# Reading a minibinder interface with a YbaB/EbfC protein

A lone phenylalanine stands out in this binding site, a broad aromatic ring on a helical surface rich in alanine and valine. The target is a YbaB/EbfC DNA-binding family protein from Actinomycetes, and the binder is an 83-residue miniprotein. All structures and shifts in binding described here come from computation, not experiment.

Target sequence: MRSEDPVATYQLRVGEIAERAEAARSQVAAIRPSVTSDDGAVTVSVTATGSLAGIEFGASARDLDLPELAAKIMRTAQQARVQAAEEAQQVLGALVGESGAAMDFVRSQLPALSEPVPEPPNRDFEDGFQGRGL

Starting binder: SPRLEFAIVAYLIMALKGEKPSPEEAVESLNDFFKKNASPDESVEFTLNEDGIPYPEGFDEDDELSLLVSFLFKKLADDDDDD

Folding the sequences together gives this model.
Amino acid sequence: MRSEDPVATYQLRVGEIAERAEAARSQVAAIRPSVTSDDGAVTVSVTATGSLAGIEFGASARDLDLPELAAKIMRTAQQARVQAAEEAQQVLGALVGESGAAMDFVRSQLPALSEPVPEPPNRDFEDGFQGRGL
Amino acid sequence: SPRLEFAIVAYLIMALKGEKPSPEEAVESLNDFFKKNASPDESVEFTLNEDGIPYPEGFDEDDELSLLVSFLFKKLADDDDDD
Repeated sequence: MRSEDPVATYQLRVGEIAERAEAARSQVAAIRPSVTSDDGAVTVSVTATGSLAGIEFGASARDLDLPELAAKIMRTAQQARVQAAEEAQQVLGALVGESGAAMDFVRSQLPALSEPVPEPPNRDFEDGFQGRGL
Repeated sequence: SPRLEFAIVAYLIMALKGEKPSPEEAVESLNDFFKKNASPDESVEFTLNEDGIPYPEGFDEDDELSLLVSFLFKKLADDDDDD
């Protein structure tokens, strides 16, 4: 029979859990990956949930057609979203465990975790799939 | 503890989606999350307490789940986010 002081025990446990949850929130809120395209033309940053946080253009962006620039922005943004989702998953996995129903739910709420990274444009469709000859 | 983990995850997702949810939105999200993920033995329904904070129905106010939900979602209801 547990009749001693369960409220004090629960308050200590809740305080520890709440501190870890707030630390995780702060860590995830600070996730802002910036990815720069290979030619330096575009740098895109996103939040942990994949929302666009910023776009910057380098000098070489002036050398691109608008369609090329748009494609580069979209590819660079998707690379940043994948990185943000990976970082968020690591932080949340450390809090609630990397496997289990809670983490499965987290993965379902971060759509970027389930989307593939777009292929680079210099993959040539005329030659089909480019491998290293294997 | 699955219930505590579910409550934590629900809190984090809501806290990260931009502005704070209304108390009614928080309760709806908690209920939806537990309905989808909790087994029947872990099932919990949430409502708003006297202070307008999400609260698990049928649990004592000094229960670990009640205290955790109150701590986490009170911060969402207040503007005292930190600095």

In the starting model, binder helix 1 lies against target residues including R25, V96, A102 and that phenylalanine, F105. Helix 2 also reaches F105, while helix 3 follows the target from Y10 to E22. Each mutant is built on and compared with the template, meaning the best design so far. Substitutions are always in the binder.

## 1. Positions 6 and 12

With F to L at position 6 and L to I at position 12, the modelled interface improves. Both sit in helix 1. L6 covers target A101 and A102, just as the phenylalanine does. I12 keeps leucine's contact with target R25 and adds A21 and L92, suggesting that its branching fits better here, although neither substitution is tested alone. Elsewhere, binder L68 picks up target A18 and binder K75 leaves target E22. Both substitutions enter the template.

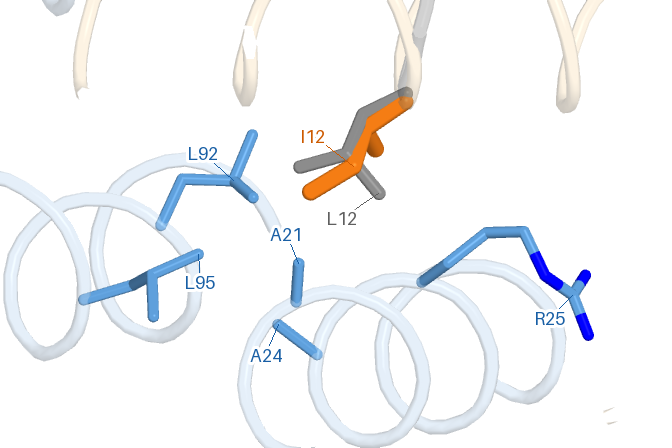
L to I at position 12, with the old side chain in gray, the new one in orange, and target residues including A21, R25 and L92 in blue. Dashes in these pictures mark polar contacts in a single prediction; the text follows the consensus of the predictions, so the two can differ.

## 2. Positions 10 and 17

A to G at position 10 with K to R at position 17 leaves predicted binding about level. Position 10 in helix 1 only grazes target F105 either way. In the following loop, K17 hydrogen-bonds to target Q109, whereas arginine merely brushes it. That bond seems to matter little, and the template stays.

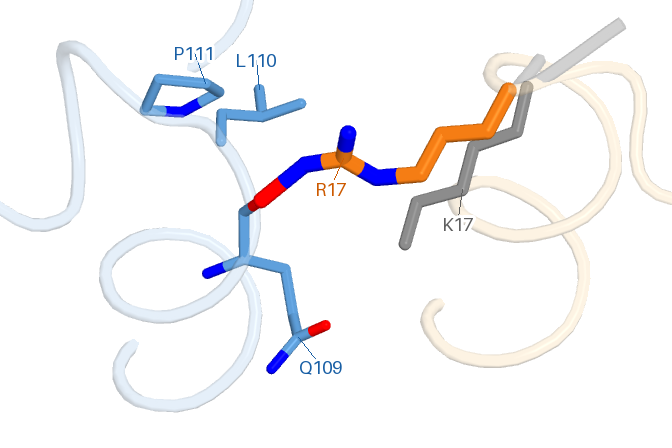
K to R at position 17, near target Q109, L110 and P111.

## 3. Positions 6 and 71

Combining L to N at position 6 with F to M at position 71 brings a large predicted loss. In the template, L6 rests on target A101 and A102, and F71 in helix 3 rests on target A18. The mutant cannot be placed reliably, so its contacts are unknown. A polar amide is plausibly a poor partner for alanine methyl groups, but the methionine may contribute too. Neither is kept.

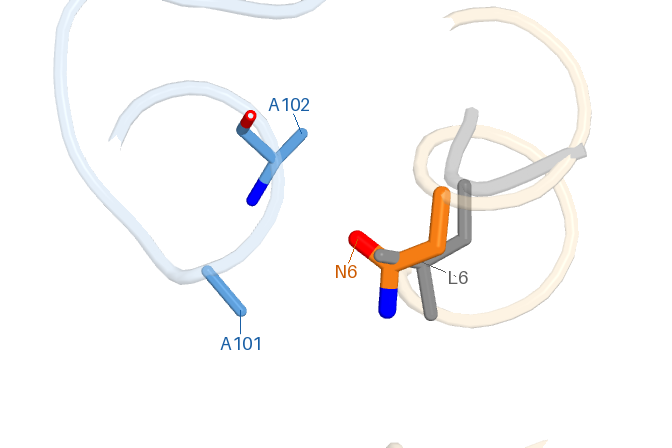
L to N at position 6, with target A101 and A102.

## 4. Positions 5 and 83

The modelled interface deteriorates with E to M at position 5 and D to P at position 83. M5 retains target V96 and reaches A102, but binder L6 loses A101 and A102, and binder V9 loses V96. Methionine may be competing with its helix 1 neighbours for the same surface. The terminal position 83 makes no lasting contact in either form. The pair is dropped.

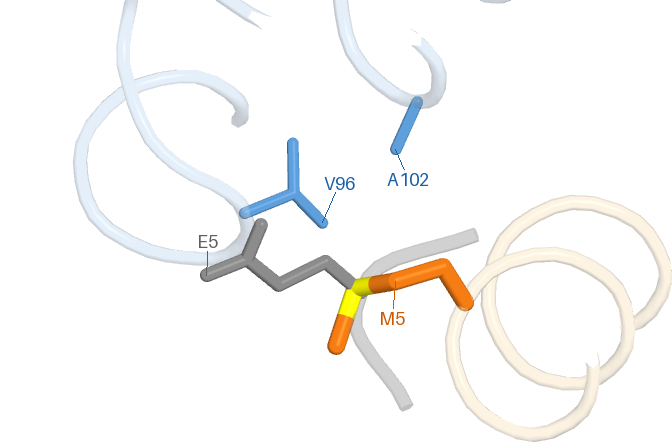
E to M at position 5, beside target V96 and A102.

## 5. Position 67

L to Y at position 67 makes no appreciable difference to the modelled interface. This helix 3 leucine touches target Y10, Q11 and V14, while tyrosine keeps only Q11 and V14. There appears to be room for a ring but no reward for it, so the template keeps leucine.

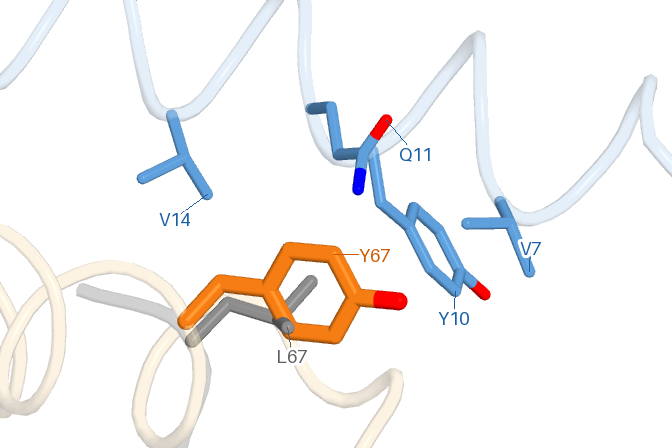
L to Y at position 67, with target V7, Y10, Q11 and V14.

## 6. Position 62

After D to L at position 62, predicted binding is essentially unchanged. The loop aspartate skims target V7 and Y10, and leucine settles against V7. Meanwhile binder I12 loses target A21, and binder I13 loses target F105 and Q109. The new hydrophobic contact may be offset by looser packing along helix 1. Aspartate stays.

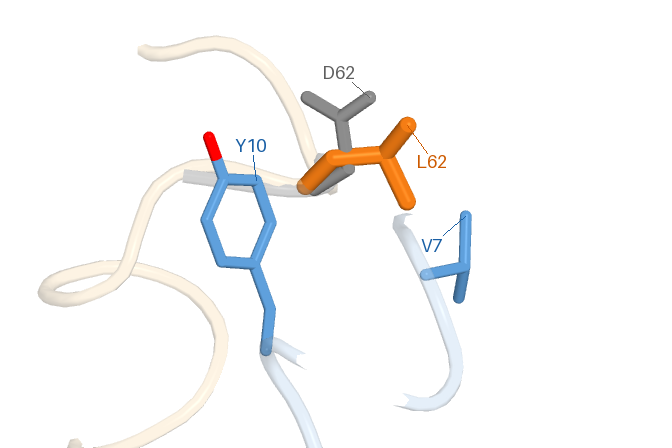
D to L at position 62, near target V7 and Y10.

## 7. Positions 62 and 72

D to K at position 62 plus L to W at position 72 gives a predicted loss. Lysine only brushes target Y10. In helix 3, L72 sits against target A18, but tryptophan finds no stable partner, perhaps because it is too bulky for that spot. Binder I12 also loses target A21, and binder L16 loses target R25. The effects of the two substitutions cannot be separated, and both are discarded.

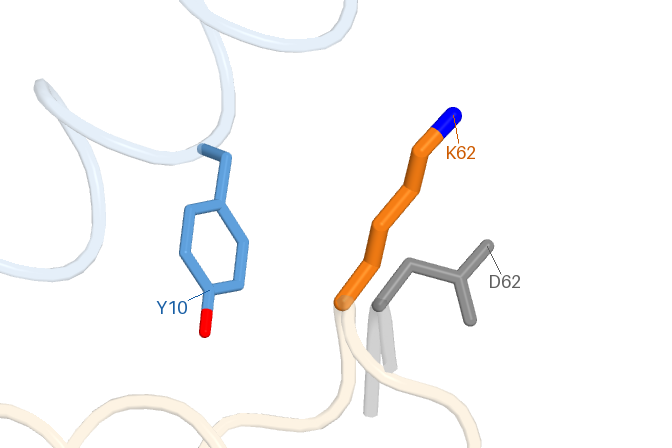
D to K at position 62 near target Y10, with the old binder overlaid on the new pose.

## 8. Positions 12 and 67

When I to A at position 12 accompanies L to E at position 67, the modelled interface deteriorates sharply. No dependable binding arrangement emerges. Alanine is probably too short to span target A21, R25 and L92 as isoleucine does, and glutamate brings a charge to where leucine meets target Y10, Q11 and V14. Either could be costly, and the template is retained.

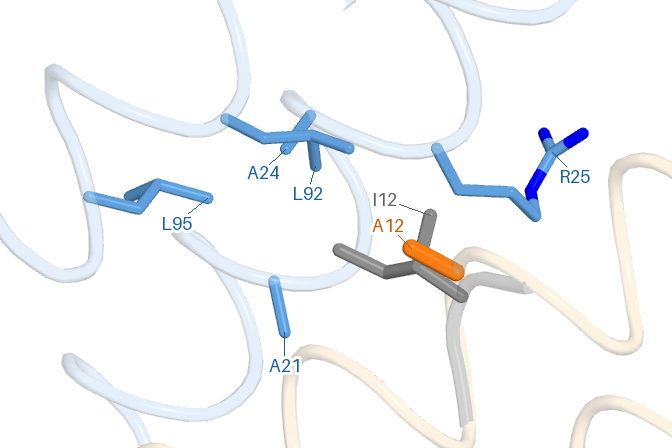
I to A at position 12, with target A21, A24, R25, L92 and L95.

## 9. Position 9

V to F at position 9 produces a predicted loss. This helix 1 valine nestles among target V96, A102, F105 and V106, while phenylalanine holds only V96 and V106. Binder Y11 gains target R25, but binder L6, I12 and L16 lose A101, A21 and R25, respectively. The ring seems to overfill the pocket and shift the helix, so valine stays.

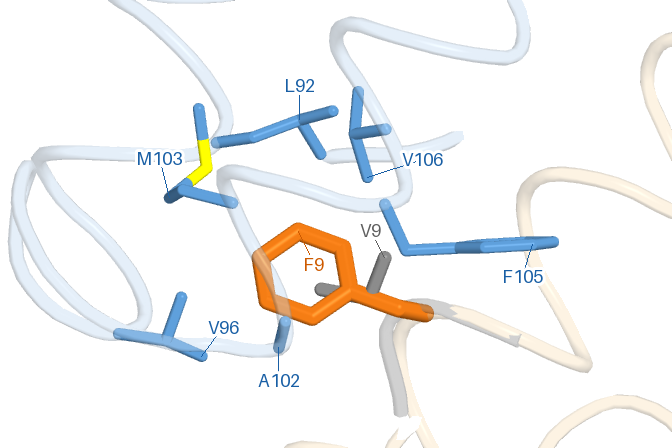
V to F at position 9, among target residues including V96, A102, F105 and V106.

## 10. Positions 12 and 13

Pairing I to L at position 12 with I to L at position 13 causes a large predicted loss. Template I12 contacts target A21, R25 and L92, and I13 contacts target F105 and Q109. The mutant has no trustworthy pose to compare and is set aside.

Leucine branches one carbon farther from the backbone than isoleucine, so shape is the likely issue. The starting design does dock with L12, which casts suspicion on position 13 or the combination without settling the matter.

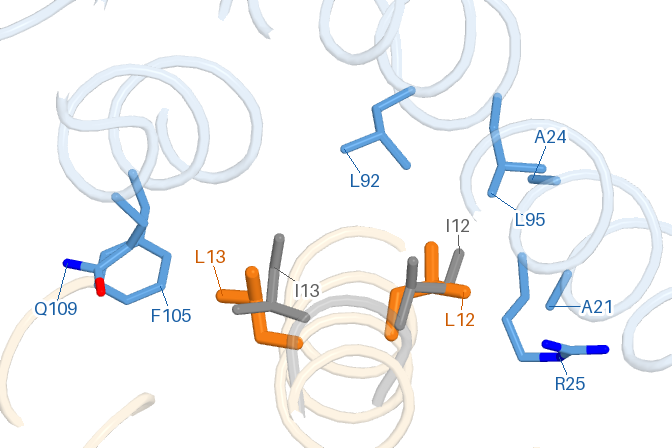
I to L at positions 12 and 13, with target residues including A21, R25, L92, F105 and Q109.

## 11. Position 9

With V to H at position 9, the modelled interface deteriorates severely. Where valine fits among target V96, A102, F105 and V106, histidine leaves the binder's placement uncertain. It is both larger and more polar, probably a double mismatch for a tight hydrophobic pocket. The template keeps V9.

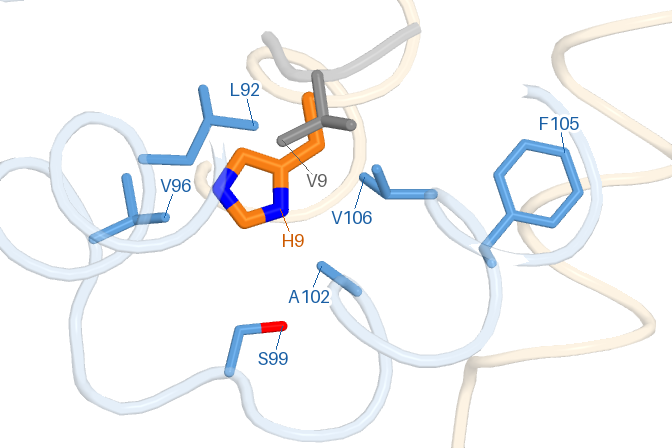
V to H at position 9, with target residues including V96, S99, A102, F105 and V106.

## 12. Position 68

L to D at position 68 results in a heavy predicted loss. From helix 3, L68 covers target V14, I17 and A18, and the mutant yields no convincing complex. Aspartate would remove that hydrophobic cover and put a charge against side chains that cannot compensate for it. As a single substitution, this points directly to the importance of L68, which is retained.

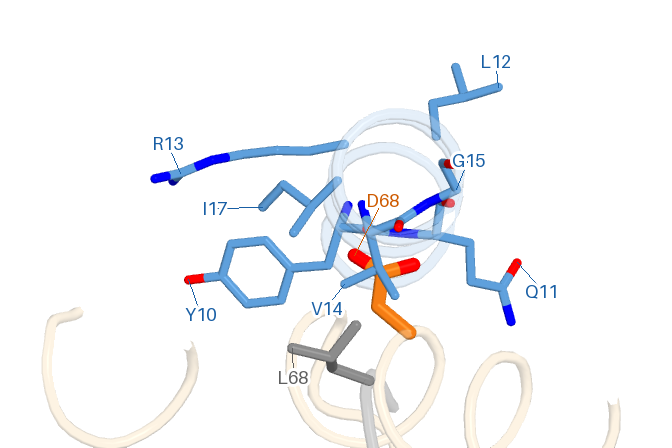
L to D at position 68, with the mutant overlaid on the template's pose near target residues including Y10, R13, V14 and I17.

## 13. Positions 6 and 83

For L to E at position 6 with D to E at position 83, the result is a predicted loss. E6 gives up leucine's hold on target A101 and A102. Farther along helix 1, I12 loses target A21 and R25, and L16 loses R25. Position 83 still has no steady partner, so the likelier cause is a carboxylate facing the alanine patch. Neither substitution is adopted.

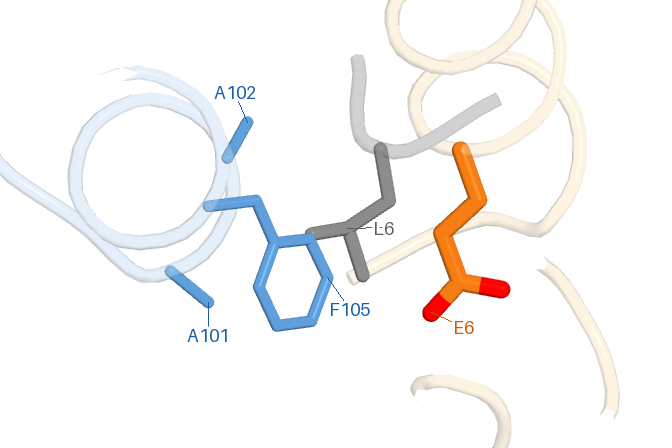
L to E at position 6, near target A101, A102 and F105.

## 14. Position 9

V to L at position 9 makes the modelled interface deteriorate. Leucine keeps target A102 and V106 but loses V96 and F105. Binder L6 also comes off A101 and A102, and binder I12 off A21. Since leucine is hydrophobic too, this pocket appears to select for size and shape as well. Valine remains in the template.

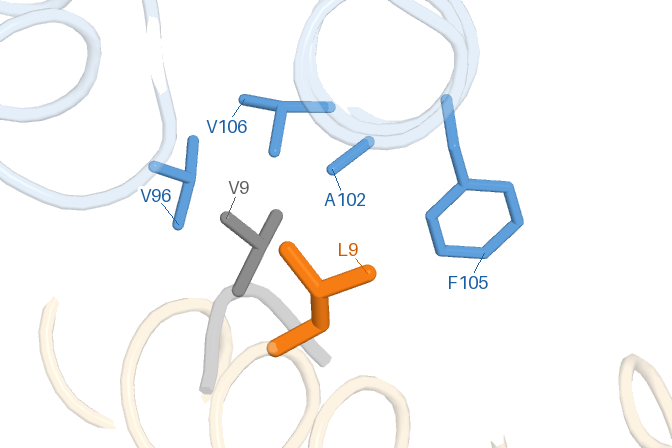
V to L at position 9, amid target V96, A102, F105 and V106.

## 15. Position 16

L to F at position 16 leads to a large predicted loss. At the end of helix 1, leucine lies on target R25, V28 and A29. Phenylalanine keeps V28 but trades the others for A48, T49 and L110. Binder I12 loses target A21 and R25, and binder L6 loses A101. The ring finds new partners, apparently at the cost of seating the rest of the helix, and is not kept.

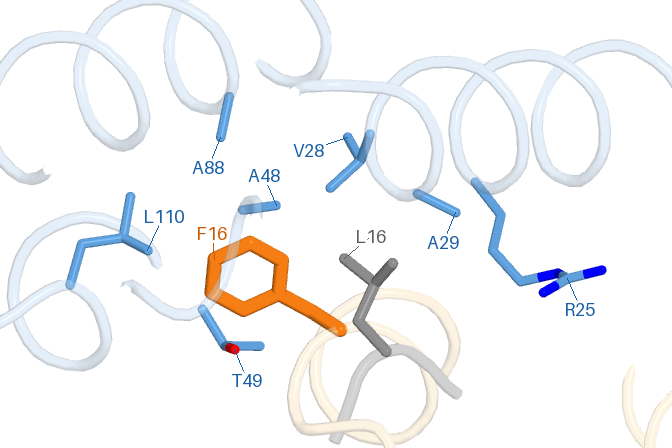
L to F at position 16, with target residues including R25, V28, A29, A48, T49 and L110.

## 16. Positions 8 and 71

I to V at position 8 with F to E at position 71 delivers a predicted gain. In helix 1, position 8 keeps target A21 and exchanges I17 for L95. In helix 3, E71 retains target A18 and adds V14, presumably through its methylene groups while the charge stays solvated. Smaller side chains may let the helices settle better, but neither substitution can be credited alone. Both join the template.

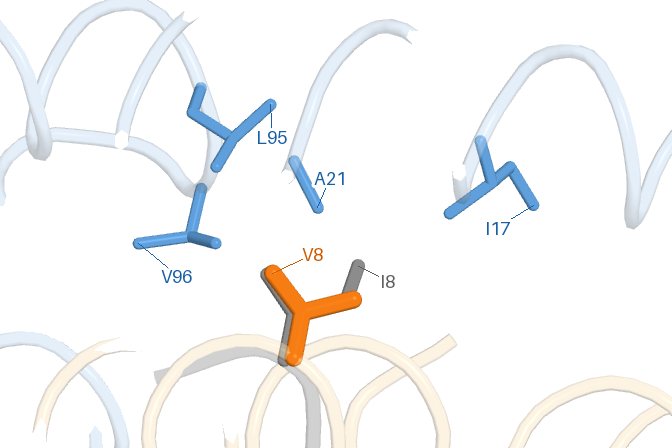
I to V at position 8, beside target I17, A21, L95 and V96.

## 17. Position 37

With N to Y at position 37, the modelled interface improves. The helix 2 asparagine touches only target F105. Tyrosine lies against both D104 and F105 and hydrogen-bonds to target S108. Its ring probably supplies a broader packing surface while its hydroxyl reaches the serine, a good match for this partly polar edge. Y37 is carried forward.

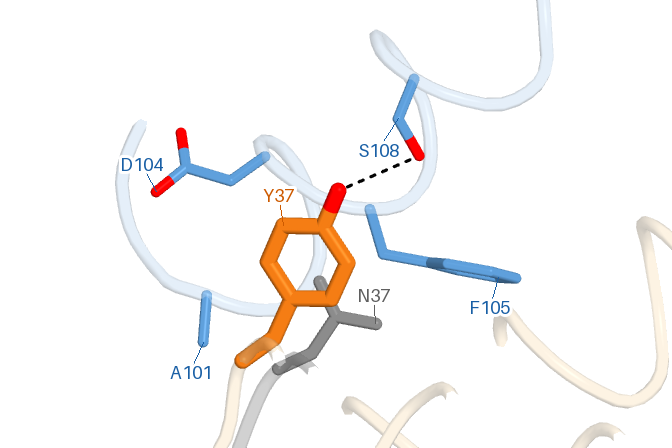
N to Y at position 37, with target A101, D104, F105 and S108.

## 18. Position 67

L to A at position 67 is roughly neutral for predicted binding. In the current template leucine contacts target Y10 and V14, and alanine keeps both. Binder L68 gains target A18, while binder D62 loses target V7. Together with the tyrosine mutant, this suggests that size matters little here. The template keeps L67.

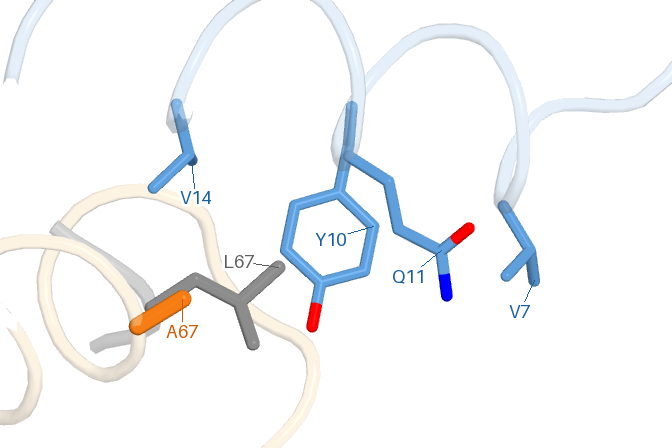
L to A at position 67, near target V7, Y10, Q11 and V14.

## The resulting design

Mutant 17 is the best overall, with a large predicted gain over the start. It carries F to L at position 6, I to V at position 8, L to I at position 12, N to Y at position 37 and F to E at position 71.

Final binder: SPRLELAVVAYIIMALKGEKPSPEEAVESLNDFFKKYASPDESVEFTLNEDGIPYPEGFDEDDELSLLVSELFKKLADDDDDD

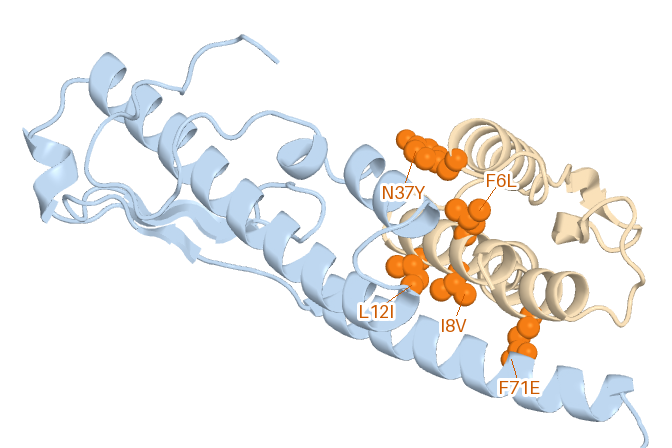
The final complex, with the target in pale blue, the binder in pale orange and the side chains that differ from the start as orange spheres.

## What this target wants from a binder

The predictions favor a closely fitted aliphatic face on helix 1. Binder V9 sits among target V96, A102, F105 and V106, where every larger replacement tried fares worse. Around it, L6 covers target A101 and A102, V8 meets A21 and L95, I12 spans A21, R25 and L92, I13 meets F105 and Q109, and L16 rests on R25, V28 and A29.

On helix 2, the models prefer tyrosine at position 37, combining packing on target F105 with a hydrogen bond to S108. On helix 3, they favor hydrophobic L68 against target V14 and I17. Position 67 accepts small or large uncharged residues, and glutamate works at position 71 alongside V8. Binder Y11 hydrogen-bonds to target E22 and binder E64 forms a salt bridge with target R13, though neither is tested by substitution.

The predictions argue against extra bulk at positions 9 and 16 and a negative charge at 68. Paired substitutions also caution against polar residues at 6 and leucines at both 12 and 13. Throughout, a new contact brings no predicted benefit when it comes with looser packing along helix 1.